The target is a DUF5659 domain-containing protein from Planctomycetaceae, or possibly one domain of it.

Target sequence: MSRSVNVVAMVKDGERFVFLFDAESAPQLLQTFGHYAADPELNFTWYDAAVLSQRVRQLQAEAKETTTKFRRSA

Starting nanobody (VHH), numbered sequentially along the chain: QVKLEESGGGLVQAGGSLRLSCAASGRTFSINAMGWFRQTPGKERELVAAIFLDDDLTHYADSVKGRFTISRDNAKSTVYLQMNSLKPEDTAVYYCAALVLRTEKEYWGPGTQVTVSS

Structure prediction before any mutation:
């Protein structure tokens, strides 16, 4: 399997939040961030959700751009 | 540099509806997310609904899912919270909030009381 699996992570007060995703699972991950921000028992805020969501979208854009460049050079 | 002003709160009977509005002014082009929080006496403020402005992705607390809808009017930098099937448990002060990631700042409105009578 040569498809990219991306990682986004955050360290907060010694706790590590690590998420793996690919193009298919990214929409569900974005929803998970919001769900975590709404969970009062998690040390995870809507600021954290917004930061991680922005990073996911950036990584998706970068992965799409890289694939396009690779195909052009054939 | 962002100012928020809520409106639409009040007293309503259980099962009723209210629509909250939050108008943002100032450097509104920099806002990444807007949302609604609520707080009852003796409890921590909880996220009710949020909308991320880049893609209009919405999020809801489980307690309001299916009953509340967050939306926005791009032309006026205004967000709305449509609250349907209201329950006495929804009684709280509702705060509009805006998040600017570039400056790591959160902006809050003064809050609006929502009271749901049984």
């Amino acid at each position: 399997m040569s498809r990219s699996v991306n990682v986004v992570a955050m360290v907060k007060d010694g706790e590590r939040f690590v998420f793996l995703f690919d193009a298919e699972s990214a929409p569900q991950l974005l929803q998970t961030f919001g769900h975590y921000a709404a969970d009062p028992e998690l040390n995870f805020t809507w600021y954290d959700a917004a930061v991680l969501s922005q990073r996911v979208r950036q990584l998706q854009a970068e992965a799409k751009e890289t694939t396009t460049k690779f195909r052009r050079s054939a | 540099q962002v100012k928020l002003e809520e409106s639409g709160g009040g007293l309503v009977q259980a099962g009723g509806s209210l629509r909250l509005s939050c108008a943002a002014s100032g450097r509104t082009f920099s806002i990444n997310a807007m949302g609604w929080f609520r707080q009852t006496p003796g409890k921590e403020r909880e996220l009710v609904a949020a909308i991320f402005l880049d893609d209009d992705l919405t999020h809801y607390a489980d307690s309001v899912k299916g009953r509340f809808t967050i939306s926005r009017d791009n032309a006026k930098s205004t967000v709305y919270l449509q609250m349907n099937s209201l329950k006495p448990e929804d009684t709280a002060v509702y705060y509009c909030a805006a998040l600017v990631l570039r400056t790591e700042k959160e902006y809050w409105g003064p809050g609006t009381q929502v009271t749901v009578s049984s």

All structures and binding changes described here are computed predictions, not laboratory measurements.

## Variant 1: CDR2 position 55

The first variant has alanine in place of the binder's Asp55, which forms a salt bridge with target Arg57. With this edit, predicted binding improves over the starting design.

Ala55 rests against target Ser53 and hydrogen-bonds to Arg57 through its backbone. Binder Phe52 also reaches target Trp46, while binder Asp54 and His59 gain hydrogen bonds to target Gln54 and the Gly34 backbone, respectively. A small, neutral residue may let the loop settle in a way that outweighs the lost salt bridge. This variant becomes the reference, the best design so far, on which further edits are made and judged.

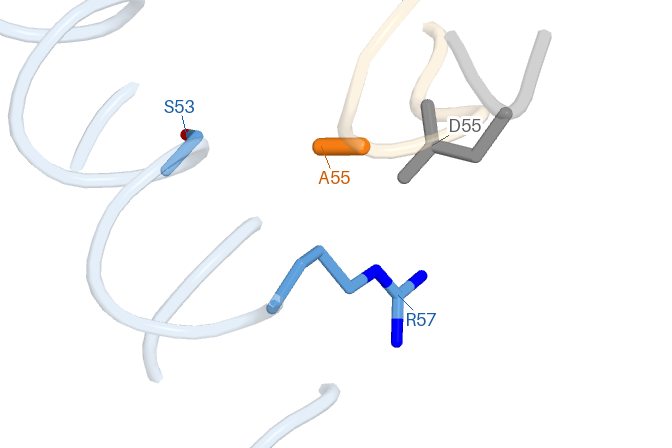
Alanine (orange) in place of Asp55 (gray) near target Ser53 and Arg57 (blue), with the old binder laid onto the new pose. Each close-up shows one of several predicted models, with close polar atoms joined by dashes; the description keeps to bonds found in a majority of the models.

## Variant 2: CDR3 position 99

This variant has methionine in place of the binder's Leu99, which lies against target Trp46 and Tyr47. The edit seems to leave predicted affinity lower, and it is dropped.

Met99 touches the same two rings, so the contacts do not explain the loss. A longer, more flexible chain may fit them less snugly than branched leucine.

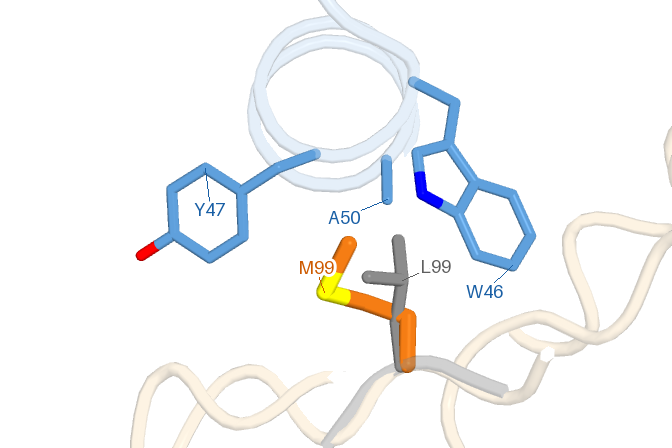
Methionine in place of Leu99, with target Trp46, Tyr47 and Ala50.

## Variant 3: CDR2 position 50

The edit is tyrosine in place of the binder's Ala50, which touches target Trp46. The tyrosine form is predicted to perform on a par with the reference, which stays unchanged.

Tyr50 keeps the Trp46 contact and adds target Gly34. However, binder Phe52 trades Trp46 for Ser53, binder Asp54 loses its hydrogen bond to Gln54, and binder Ala55 leaves Ser53. The ring's added packing may just offset these changes.

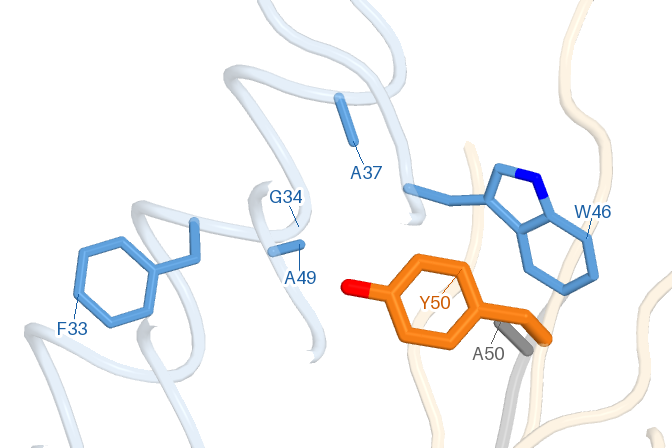
Tyrosine in place of binder Ala50, with target Phe33, Gly34, Ala37, Trp46 and Ala49.

## Variant 4: CDR2 position 57

Here the binder carries arginine in place of Leu57, which sits against target Leu30. In the model, this edit appears to compromise binding severely, and it is discarded.

The arginine still touches Leu30 and hydrogen-bonds to its backbone and to target Ser53, but it brings a positive charge close to the target's own Arg57. Binder Phe52, Asp54 and Ala55 also lose their respective contacts with Trp46, Gln54 and Ser53. Repulsion and disturbed packing probably outweigh the new hydrogen bonds.

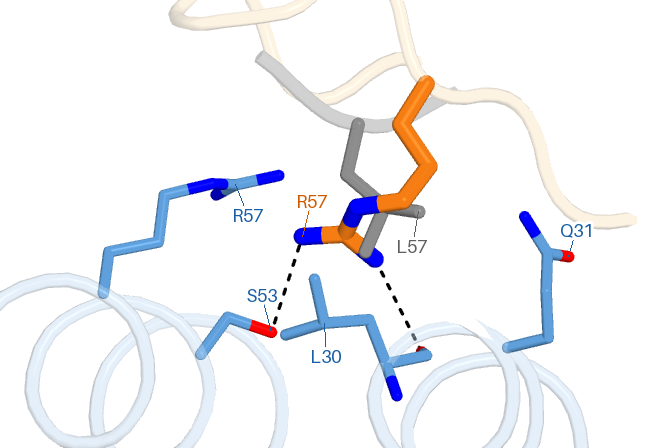
Arginine in place of binder Leu57, with target Leu30, Gln31, Ser53 and Arg57.

## Variant 5: CDR1 position 33

This variant has phenylalanine in place of the binder's Ala33, another neighbor of target Trp46. With this edit, predicted binding weakens sharply, and alanine is retained.

The complex cannot be modelled reliably, so no new contacts can be assigned. A plausible reading is that a methyl group fits beside the tryptophan, whereas a phenyl ring crowds it.

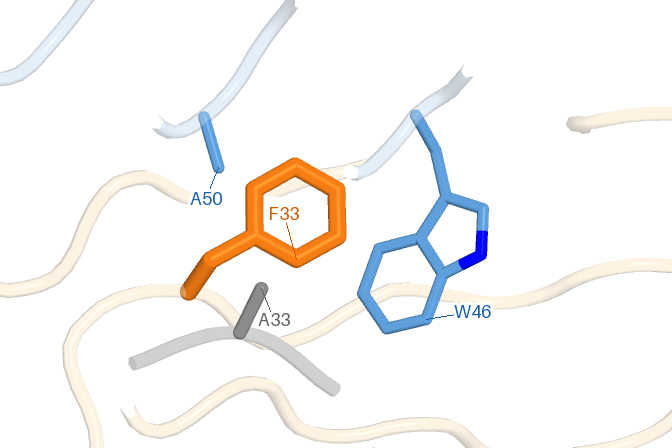
Phenylalanine in place of binder Ala33, with target Trp46 and Ala50.

## Variant 6: CDR3 position 99

The edit is valine in place of the binder's Leu99, which contacts target Trp46 and Tyr47. It seems to leave predicted affinity where it was, and the reference keeps leucine.

Val99 meets both rings. Binder Ala55 exchanges target Ser53 for Leu30, while binder Leu57 and Leu101 pick up target Gln31 and Gln54, respectively. Since valine is tolerated and methionine is less so, a compact, branched hydrocarbon seems to suit this position.

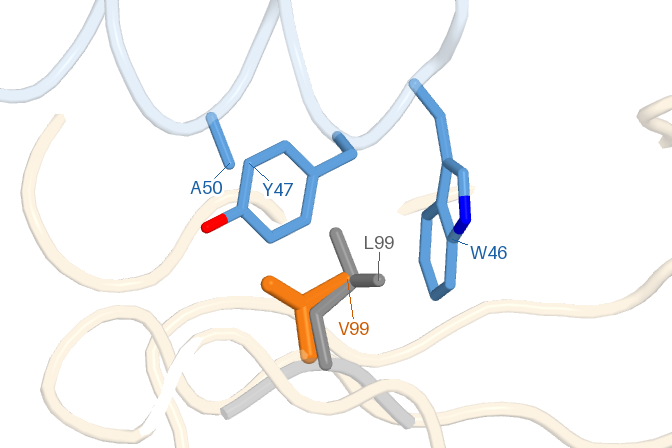
Valine in place of Leu99, with target Trp46, Tyr47 and Ala50.

## Variant 7: CDR2 position 50

Here the binder has leucine in place of Ala50, whose methyl group meets target Trp46. The leucine form is predicted to perform worse than the reference and is not kept.

Leu50 touches only Trp46, and binder Phe52, Asp54 and Ala55 lose the same contacts as with tyrosine. There are gains: binder Asp54 pairs with target Arg57, binder His59 hydrogen-bonds to the target's Gln31 backbone, and binder Leu101 reaches target Gln54. Size alone cannot explain the result, because tyrosine is larger. Leucine may disturb the loop without tyrosine's compensating contact with target Gly34.

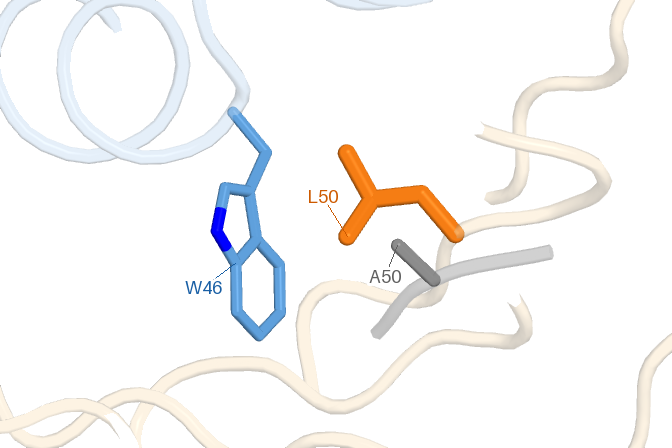
Leucine in place of binder Ala50, with target Trp46.

## Variant 8: CDR1 position 33

This variant carries isoleucine in place of the binder's Ala33, which rests on target Trp46. In the model, the edit appears to compromise binding heavily, and it is set aside.

No dependable binding arrangement emerges. An aliphatic and an aromatic replacement both fare poorly despite being hydrophobic, which points to a shortage of room.

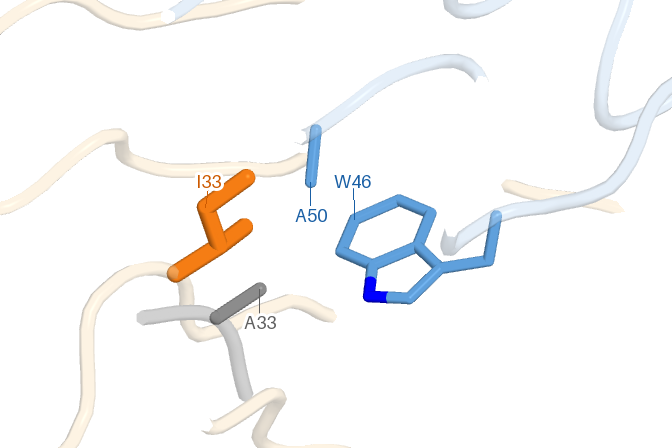
Isoleucine in place of binder Ala33, with target Trp46 and Ala50.

## Variant 9: CDR3 position 101

The edit is tryptophan in place of the binder's Leu101, which covers target Tyr47, Ala50 and Val51. With tryptophan, predicted binding weakens greatly, so leucine stays.

The binder's placement becomes too uncertain to read contacts from. Leucine matches this nonpolar helical patch, and a broad, rigid indole may be unable to lie in the same space.

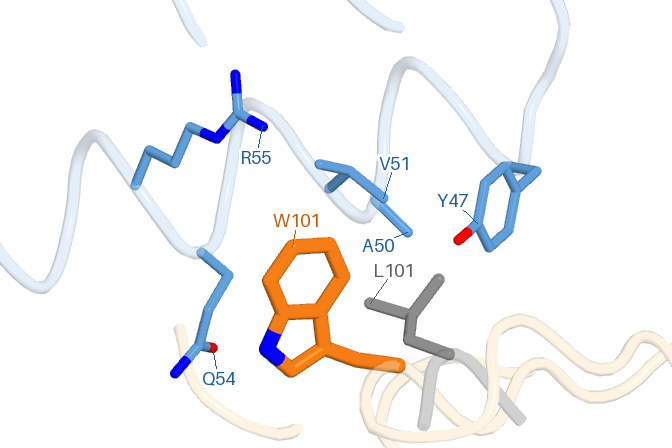
Tryptophan in place of Leu101, with target Tyr47, Ala50, Val51, Gln54 and Arg55.

## Variant 10: CDR3 position 99

Here the binder has asparagine in place of Leu99, the residue against target Trp46 and Tyr47. The edit seems to leave predicted affinity far lower, and it is discarded.

The model finds no trustworthy pose. Asparagine is close to leucine in size, so polarity is the likely problem: an amide against these rings would shed water with little hydrogen bonding in return.

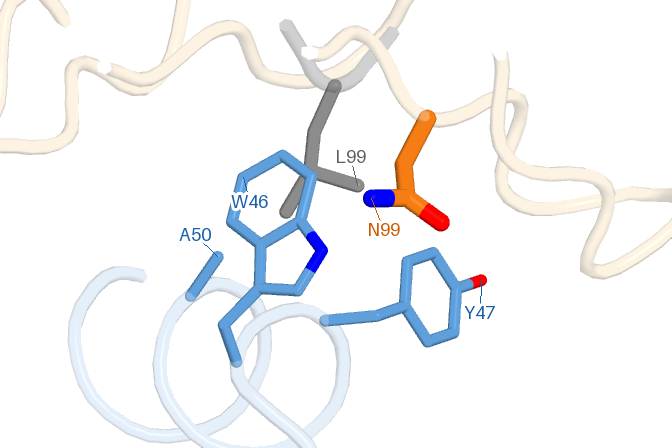
Asparagine in place of Leu99, with target Trp46, Tyr47 and Ala50.

## Variant 11: CDR3 position 106

This variant has methionine in place of the binder's Glu106, which both touches and hydrogen-bonds to target Trp46. The methionine form is predicted to perform far worse than the reference and is dropped.

How it would sit on the target is unresolved. Glutamate can accept a hydrogen bond from the indole NH, which methionine does poorly, so that bond may help anchor the interface.

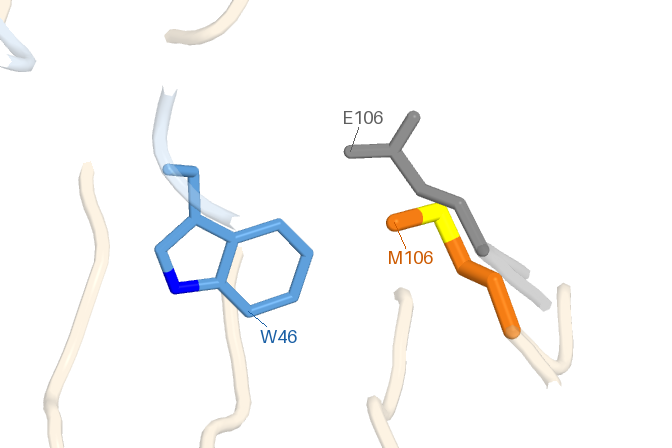
Methionine in place of Glu106, with target Trp46.

## Variant 12: CDR2 position 50

The edit is arginine in place of the binder's Ala50, next to target Trp46. In the model, it appears to compromise binding severely, and alanine remains.

Arg50 still touches Trp46. Binder Phe52 moves from Trp46 to Ser53, binder Ala55 loses Ser53, and binder Asp54 swaps its Gln54 hydrogen bond for a salt bridge with target Arg57. Tyrosine causes similar shifts at no net cost, so the larger penalty may come from placing an unpaired charge in nonpolar surroundings.

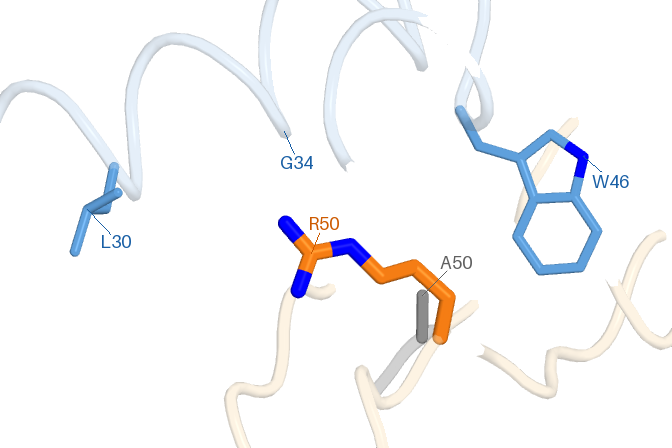
Arginine in place of binder Ala50, with target Leu30, Gly34 and Trp46.

## Variant 13: CDR3 position 104

Here the binder carries lysine in place of Glu104, which leans on target Tyr47. With this edit, predicted binding holds steady, and the reference keeps glutamate.

Lys104 preserves the Tyr47 contact, and binder Leu57 gains one with target Gln31. The tolerated charge reversal suggests that the contact relies on the side chain's hydrocarbon stem more than its charged tip.

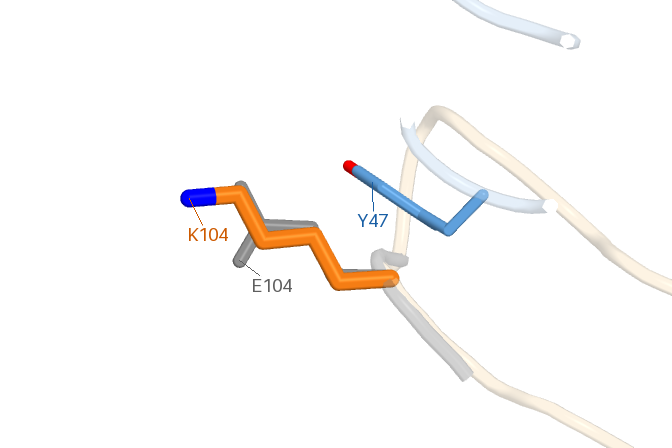
Lysine in place of Glu104, with target Tyr47.

## Variant 14: CDR3 position 99

This variant has phenylalanine in place of the binder's Leu99, which adjoins target Trp46 and Tyr47. The edit seems to leave predicted affinity much lower, and it is not kept.

No reliable complex is obtained. Together with the methionine, valine and asparagine results, this suggests a space that needs a nonpolar occupant but poorly accommodates anything longer or bulkier than leucine.

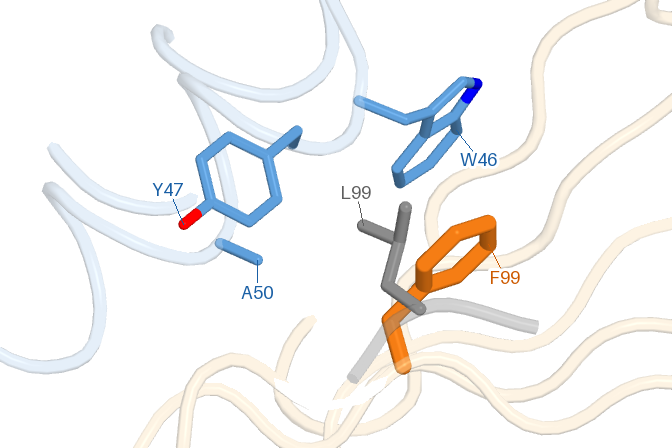
Phenylalanine in place of Leu99, with target Trp46, Tyr47 and Ala50.

## Variant 15: CDR2 position 52

The edit is tyrosine in place of the binder's Phe52, which lies across target Trp46, Ala49 and Ala50. The tyrosine form is predicted to perform better than the reference and replaces it, carrying both Ala55 and Tyr52.

Tyr52 keeps all three contacts. Binder Leu57 gains target Gln31, and binder His59 gains a hydrogen bond to the target's His35 backbone. The new hydroxyl has no evident target partner, so the benefit may come indirectly from a small adjustment of CDR2.

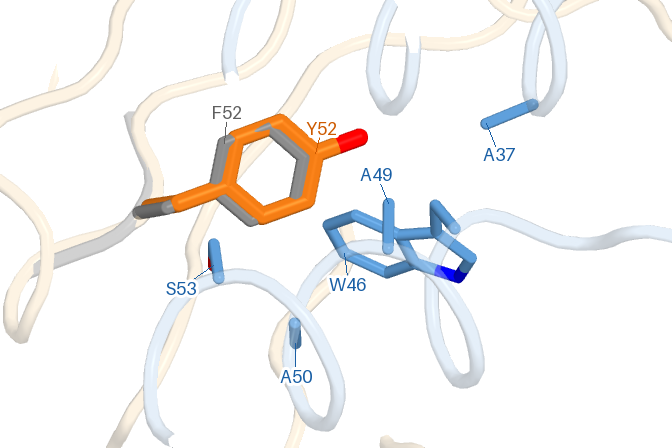
Tyrosine in place of Phe52, with target Ala37, Trp46, Ala49, Ala50 and Ser53.

## Variant 16: CDR2 position 57

Here the binder has phenylalanine in place of Leu57, which now touches target Leu30 and Gln31. In the model, the edit appears to boost binding, and it joins Ala55 and Tyr52 in the new reference.

Phe57 spans target Leu30 and Ser53. Binder His59 takes over the Gln31 contact and loses its hydrogen bond to the target's Gly34 backbone. A neutral ring probably fills this gap between helical segments better than leucine, without the repulsion inferred for arginine.

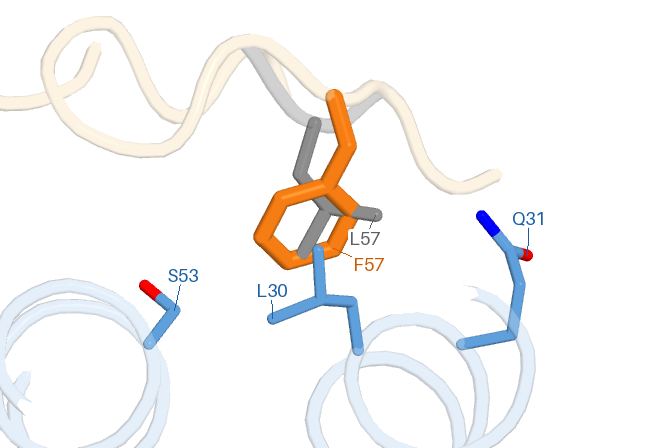
Phenylalanine in place of binder Leu57, with target Leu30, Gln31 and Ser53.

## Variant 17: CDR2 position 58

This variant has asparagine in place of the binder's Thr58, whose backbone hydrogen-bonds to target Gln31. With asparagine, predicted binding holds steady, and threonine is retained.

The backbone bond persists, although binder His59 loses a hydrogen bond to target His35. A contact made through the main chain would be expected to depend little on the side chain.

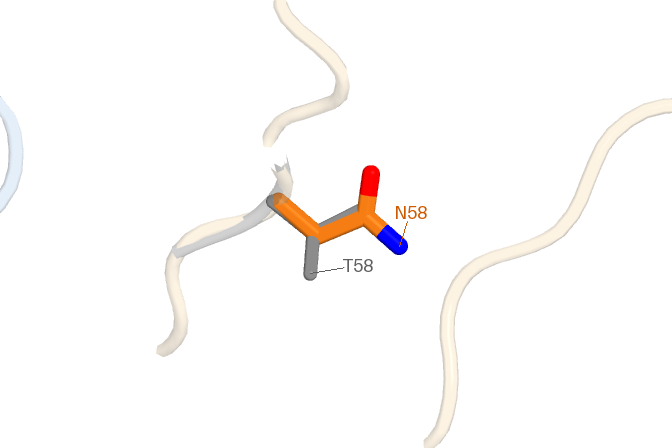
Asparagine in place of Thr58, with no target residue close enough to be drawn.

## Variant 18: CDR2 position 58

The edit is valine in place of the binder's Thr58, which meets target Gln31 through a main-chain hydrogen bond. It seems to leave predicted affinity where it was, so the reference stands.

Val58 makes the same bond, and no other contacts change. Polar and nonpolar replacements behave alike, suggesting that this side chain contributes little to the interface.

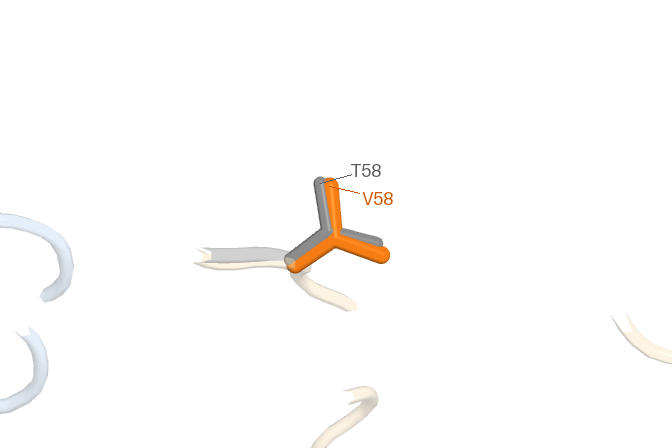
Valine in place of Thr58, with no target residue near enough to show.

## Variant 19: CDR3 position 97

Here the binder carries methionine in place of Ala97, which abuts target Trp46. The methionine form is predicted to perform far worse than the reference and is discarded.

Its position on the target cannot be assigned with confidence. As at binder position 33, a larger side chain probably intrudes on the space the tryptophan needs.

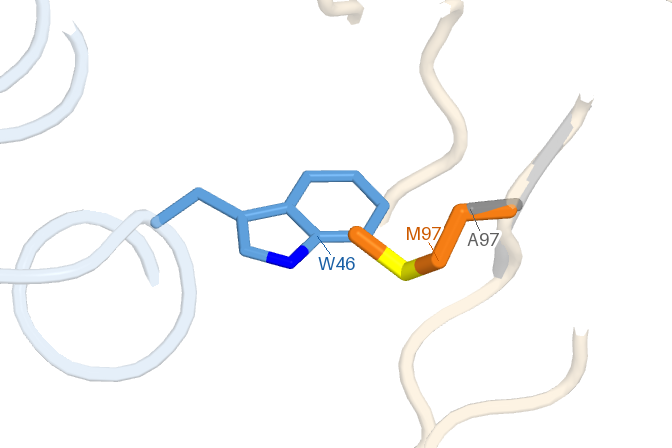
Methionine in place of Ala97 near target Trp46, with the variant laid onto the earlier design's pose.

## Final design and target preferences

The best design is variant 16, which combines three CDR2 edits: alanine in place of Asp55, tyrosine in place of Phe52 and phenylalanine in place of Leu57. It is predicted to bind far better than the starting nanobody, and its interface is modelled with confidence.

Final sequence: QVKLEESGGGLVQAGGSLRLSCAASGRTFSINAMGWFRQTPGKERELVAAIYLDADFTHYADSVKGRFTISRDNAKSTVYLQMNSLKPEDTAVYYCAALVLRTEKEYWGPGTQVTVSS

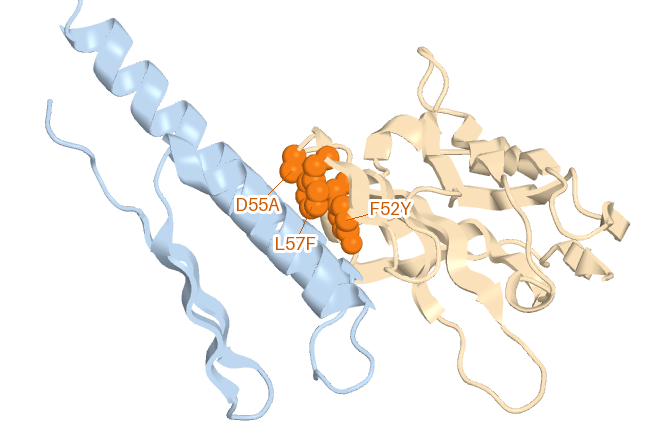
The final complex, with the target in pale blue, the binder in pale orange and the side chains that differ from the start as orange spheres.

The predictions favor a binder that closely surrounds target Trp46 without crowding it. On the binder, this means alanine at 33 and 97, leucine or valine at 99, and a hydrogen-bond acceptor such as glutamate at 106, alongside the untested framework residue Phe37. Alanine and tyrosine both suit binder position 50, whereas leucine and especially arginine do not. Binder Leu101 covers target Tyr47, Ala50 and Val51.

The predicted gains come from CDR2: tyrosine at 52 over target Trp46, Ala49 and Ala50, a small neutral residue at 55 beside target Ser53 and Arg57, and phenylalanine at 57 between target Leu30 and Ser53. Binder Asp54 and His59 add hydrogen bonds to target Gln54 and His35, respectively, while binder positions 58 and 104 tolerate the replacements tried.

The predictions disfavor added bulk at binder positions 33, 97, 99 and 101, a polar side chain at 99, positive charge at 50 or 57, and loss of the hydrogen bond from 106 to target Trp46.